# Interface swaps in an antibody Fv against homeobox-containing protein 1

The target was the POU-specific atypical domain of Caenorhabditis elegans homeobox-containing protein 1.

Target sequence (residues cited without a prefix): SQRTPMKEITTLDDPNELEEFMKQGEEACILDMKTFITQYSLRQTTVAMMTGVSQPYISKLLNGNHRELSLRCRKNIYCWYLNCRRHPNKLAAFLAD

Starting Fv (chains H: and L:, each numbered sequentially): VH: QVQLQESGPGLVKPSETLSLTCTVSGFDISKSAWHWVRQAPGKGLEWLGVIYSSGSTNYNTPFTSRLTISVDTSKNQFSLKLSSVTAADTAVYYCARDLVFYFSHWGQGTLVTVSS VL: EIVLTQSPDFQSVTPKEKVTITCRASQSVVTRLHWYQQKPDQSPKLLIKHATTLVSGIPSRFSGSGSGTDFTLTINSLEAEDAATYYCQQLFILPATFGQGTKLEIK

Here is the predicted structure of the unmutated complex.
């Protein structure tokens, strides 16, 4: 498959890691993700495909307009990020396809 | 309370395989990422590698040909094997828990001496 | 690979004085820079996570600052028990890396 199901991408092995991640504040969380996205040369359209969130909303989140997304949506995107960091083989497999 | 404990032989002969186990208590090993770090006597800390809950691993470049990290979820343990050791592999070996990109918990460390 | 360079390598300090240790990353780690204390024959102990966050149970004389590439650990009033080696560390971009360490001694 070229795409991992949304639930698998956003379900954390340890849900408490989201809380720990968000303790730095969402501005820092977004900067964390932007740096990761840049480091791995991920396109916003790729992030949209992996998360199931439309590219315009990905753009809004990454450019600091995060309050235009529901908190639940923002948390799901953060969980996607944490899963990419916890399961690098899933990201690599997706990008190779 | 999460606790990590290294175990294994303290003496290994050159050219043989160094094998260590980290036993985790107070936390389900399948729910975090786990690392090995070593420290040669009088030297700094050196990261060896990580194993993720998926079983995927990432090894520091100098060790990619010699290092294997594995996990046994039924025993709540993860392990290190370093093949073809030399005196340069003499070090204190630590296991560590990764909590959102920092090492939140460390084992006490175990000295492994590579000597004839 | 992200290289972390600490300064100084060694410092001899009088009790009650302020100590500053710096760590410079070869590329941005945002705020994912952490500080550990290691005493002889002990495992490293986490002091500061995410550049500035003091870990529960660590004395308030310890503080951290910085973001991006330039980070500082400060001990505002040095105590005798603070004699140790201090390491900065990042796990933001693999491989995880440590600074070379800063050894503090008491005069």

All structures and binding changes described here are computational predictions, not experimental observations.

(1) The predicted effect of L:R32S on the starting Fv, the first parent, was neutral. In CDR-L1, the arginine had rested against F21 and formed a salt bridge with target D32. Serine instead hydrogen-bonded to R85, and the pose shifted. The new contacts apparently offset the lost ones, and the parent was kept.

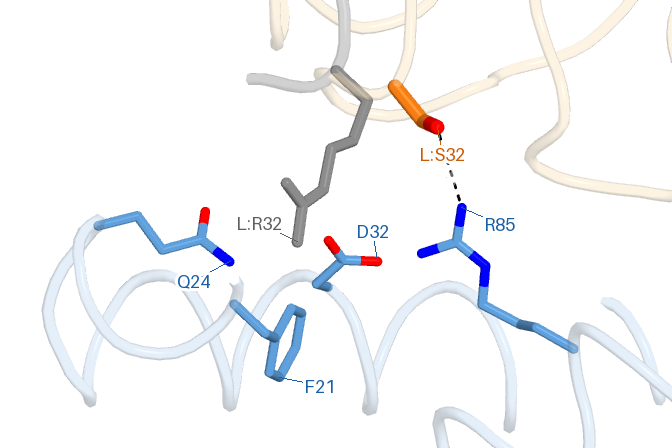
L:R32S with the old side chain in gray, the new one in orange, and target F21, Q24, D32 and R85 in blue. Throughout, dashed lines are the polar contacts of just the one model drawn; the text goes by what most predictions agree on, which may be fewer bonds.

(2) H:K31N + L:R32S had a negative predicted effect. The serine again bonded to R85 in a shifted pose, while H:N31 in CDR-H1 touched P15 in place of the lysine's partner, D13. Comparison with mutant 1 implicated H:K31N, perhaps because it removed a positive charge beside an acidic loop.

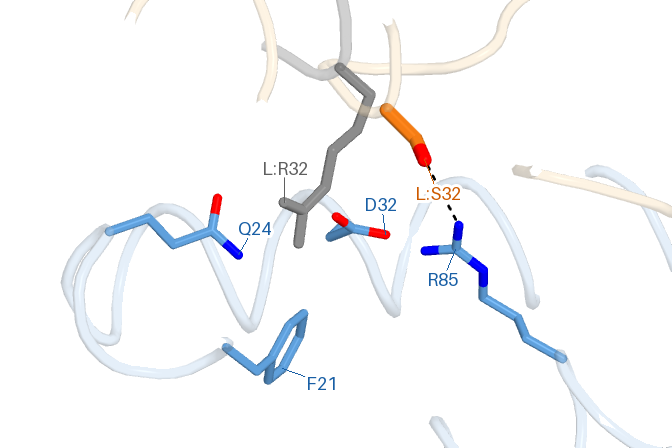
L:R32S in mutant 2, with target F21, Q24, D32 and R85.

(3) For H:K31R + H:S32N + L:R32S, the predicted effect was positive, and this mutant became the parent. H:R31 lay against N16 rather than D13, and H:N32 made a backbone hydrogen bond to D14, where serine had only grazed E17. L:S32 bonded to R85, the pose shifted, and H:F101 gained contact with R86. Since L:R32S alone was neutral, the gain probably involved one or both heavy-chain swaps.

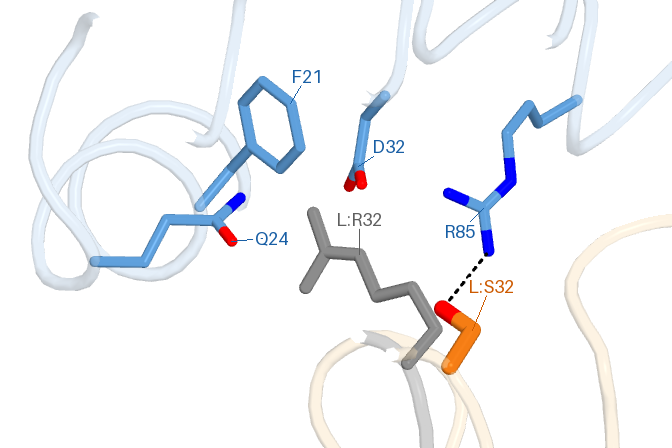
L:R32S in mutant 3, with target F21, Q24, D32 and R85.

(4) H:V100W + L:L94I gave a positive predicted effect, and both swaps were carried forward. In CDR-H3, valine had contacted E20 and F21, whereas tryptophan stretched across D14, N16, E17 and E20. In CDR-L3, isoleucine kept the leucine's contact with P88 and added R86. Broader surface coverage was a plausible cause, although neither swap was tested alone.

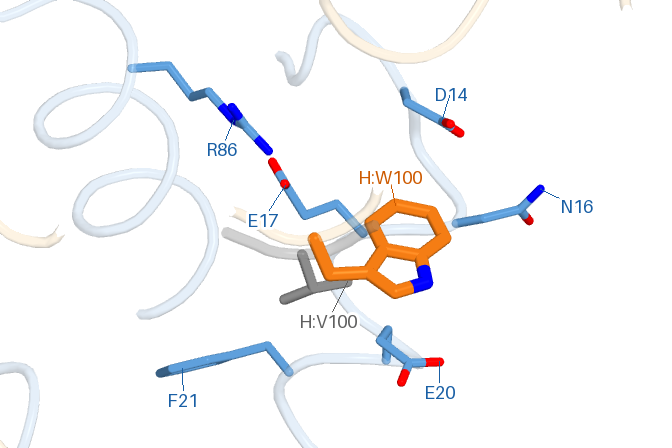
H:V100W with target D14, N16, E17, E20, F21 and R86.

(5) The predicted effect of H:R31N + H:Y52K + L:I93L was strongly negative. H:R31 formed a salt bridge with D14 in the parent, but asparagine found no stable partner. In CDR-H2, H:K52 retained the tyrosine's bond to the R86 backbone and its contact with H87, but lost the packing against D13 and R86. L:L93 met F36 and Y40 as isoleucine had, leaving the heavy-chain swaps as the likelier causes.

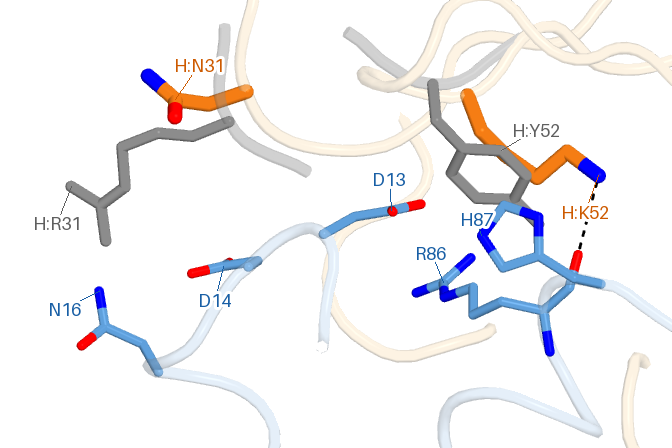
H:Y52K and H:R31N with target D13, D14, N16, R86 and H87.

(6) H:W100V + L:S32K + L:I94L was predicted to be neutral and was not adopted. H:V100 reached only E17 and E20, and L:L94 lost R86. L:K32 exchanged the serine's bond to R85 for a hydrogen bond to Q24 and a salt bridge with target D32. Because the other two swaps undid mutant 4, the lysine appeared to compensate for them.

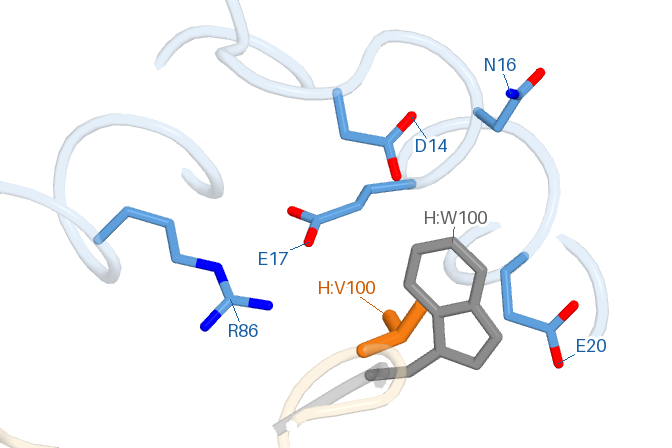
H:W100V with target D14, N16, E17, E20 and R86.

(7) With H:S54G, predicted binding was essentially unchanged, and the parent stayed. The CDR-H2 serine had only brushed D13, and glycine made no lasting contact, suggesting that this side chain contributed little.

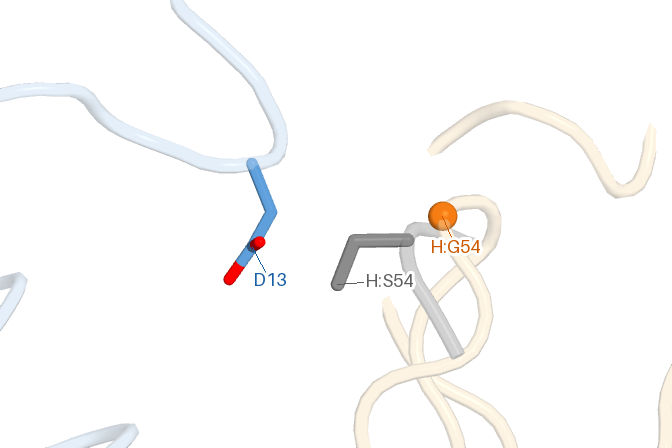
H:S54G with target D13.

(8) H:F101W + L:I93Y produced a negative predicted effect. H:W101 kept the phenylalanine's contacts with E17, L82, R85 and R86 and added a hydrogen bond to E17. L:Y93 reached R85 and P88 as well as F36 and Y40. Elsewhere, H:W100 lost D14 and L:V30 lost target D32, although other bonds formed. The larger rings may have displaced their neighbours, but the contacts did not clearly explain the decline.

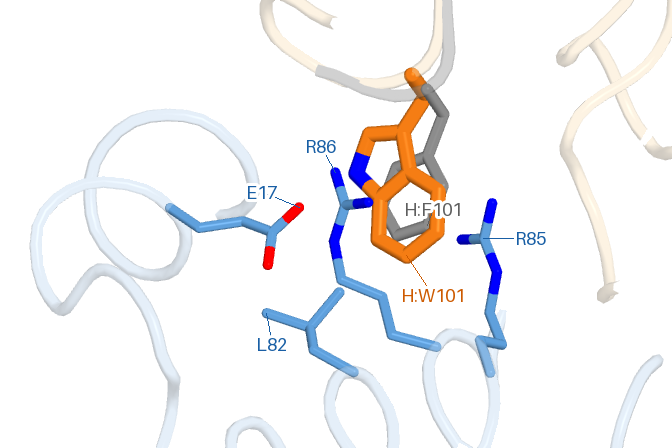
H:F101W with target E17, L82, R85 and R86.

(9) For H:D98Y, the predicted effect was strongly negative. The CDR-H3 aspartate had formed a salt bridge with R86, and with tyrosine there the Fv could not be placed reliably. Replacing a compact counter-charge with a bulky neutral ring probably removed an anchor of the interface.

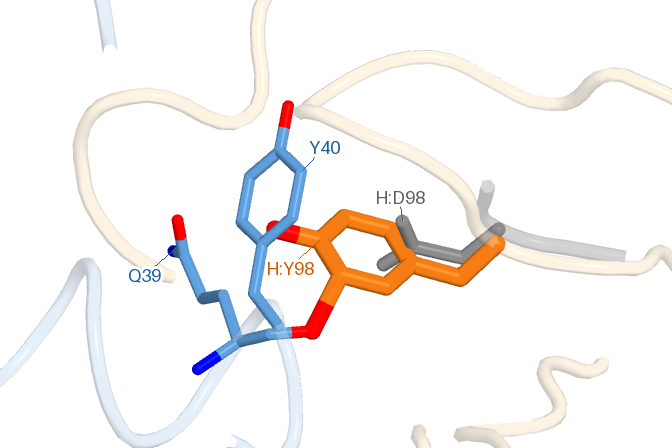
H:D98Y, with the parent superimposed on the mutant's pose and target Q39 and Y40 drawn.

(10) L:L91W + L:F92T had a large negative predicted effect. In the parent's CDR-L3, L:L91 made a backbone hydrogen bond to R85, and L:F92 lay against T35, F36 and R85. The mutant's pose was too uncertain to assign contacts. Crowding by tryptophan, loss of the phenyl ring, or both could have been responsible.

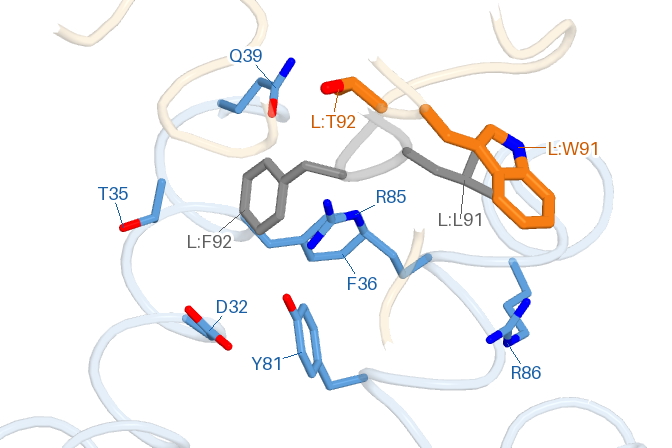
L:F92T and L:L91W with target D32, T35, F36, Q39, Y81, R85 and R86.

(11) H:R31K was neutral in its predicted effect, and arginine was retained. Lysine lost the salt bridge with D14 and had no persistent contact, while H:T57 and H:N58 gained hydrogen bonds to N89. Taken with the asparagine mutants, this suggested that a positive charge near the acidic loop mattered more than a particular bridge.

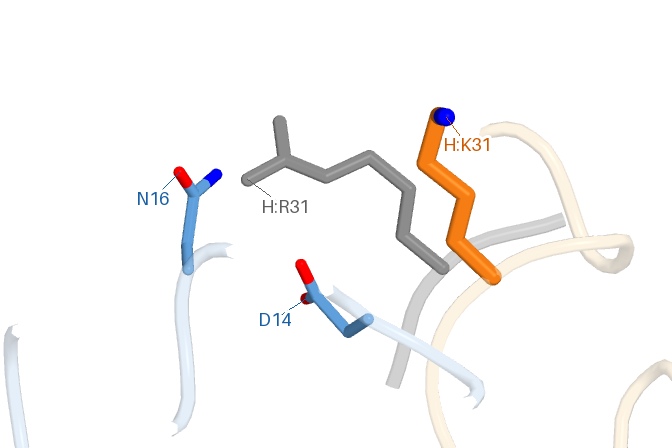
H:R31K with target D14 and N16.

(12) The effect of H:Y52D was predicted to be negative. Tyrosine had covered D13, R86 and H87 and bonded to the R86 backbone. Aspartate touched and hydrogen-bonded to H87, but gave up R86 and brought a negative charge close to D13. Repulsion and reduced packing were both likely contributors.

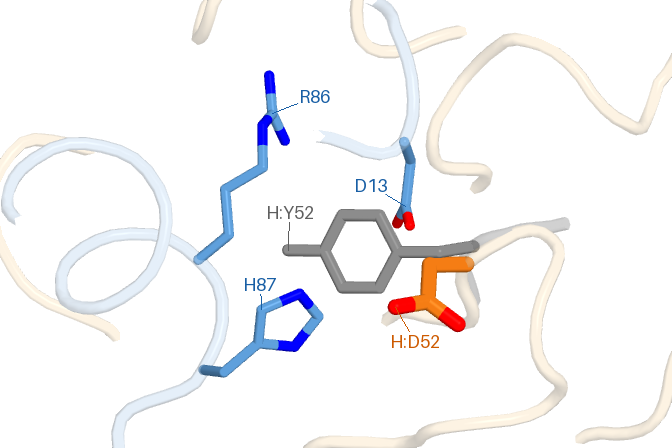
H:Y52D with target D13, R86 and H87.

(13) L:S32W had a slightly positive predicted effect and was carried forward. In place of the serine's hydrogen bond to R85, tryptophan bonded to target D32 and packed against both residues. H:W100 gained F21 but lost D14 and N16, and H:N32 lost its bond to D14. The indole offers both a broad face and a hydrogen-bond donor, which may have narrowly outweighed those losses.

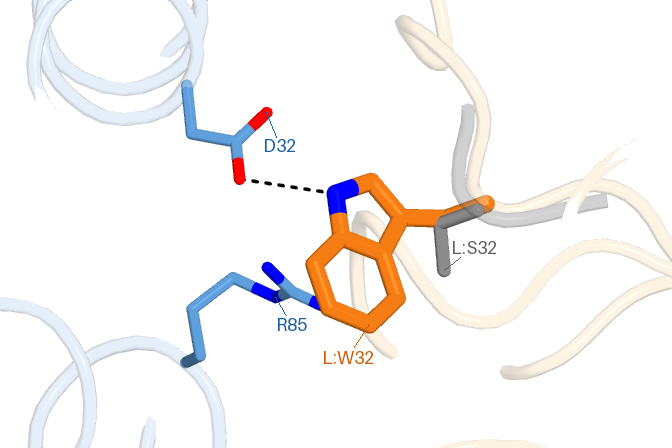
L:S32W with target D32 and R85.

(14) For H:Y52Q + H:D98W + H:F101T, the predicted effect was strongly negative. All three original residues had engaged R86: H:Y52 by packing and a bond to its backbone, H:D98 by a salt bridge, and H:F101 by packing. No dependable pose emerged for the mutant. Mutant 9 suggested that replacing the aspartate could have been enough, though the swaps were not separated here.

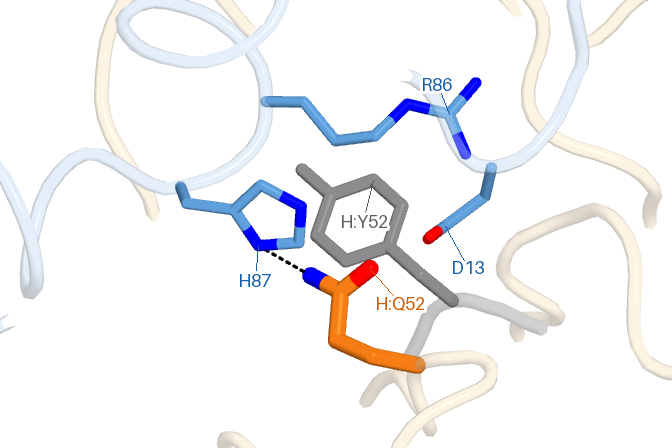
H:Y52Q with target D13, R86 and H87.

The best design overall was mutant 13, which carried H:K31R + H:S32N + H:V100W + L:R32W + L:L94I relative to the start. Their combined predicted effect was strongly positive, and the interface was modelled with confidence.

Final Fv: VH: QVQLQESGPGLVKPSETLSLTCTVSGFDISRNAWHWVRQAPGKGLEWLGVIYSSGSTNYNTPFTSRLTISVDTSKNQFSLKLSSVTAADTAVYYCARDLWFYFSHWGQGTLVTVSS VL: EIVLTQSPDFQSVTPKEKVTITCRASQSVVTWLHWYQQKPDQSPKLLIKHATTLVSGIPSRFSGSGSGTDFTLTINSLEAEDAATYYCQQLFIIPATFGQGTKLEIK

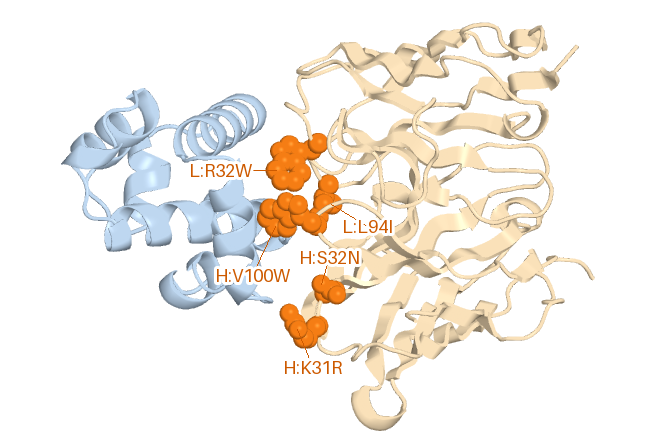
The final complex, with the target in pale blue, the Fv in pale orange, and side chains that differ from the start as orange spheres.

The predictions favored a binder centred on target R85 and R86. Around R86, they favored a small acidic side chain at H:98, tyrosine at H:52 and phenylalanine at H:101. Around R85 and the neighbouring T35, F36 and Y40, the best design kept the hydrophobic run of L:L91, L:F92 and L:I93. Position L:32 accepted varied side chains, with tryptophan slightly ahead of serine. Near the acidic stretch from D13 to E20, the favored residues were arginine or lysine at H:31, accompanied by H:N32, and tryptophan at H:100, whose benefit was seen together with L:I94 beside P88.

The predictions argued against a bulky aromatic at H:98, a negative charge at H:52 and asparagine at H:31. They also disfavored the pairs L:L91W + L:F92T and H:F101W + L:I93Y, the latter despite its added contacts.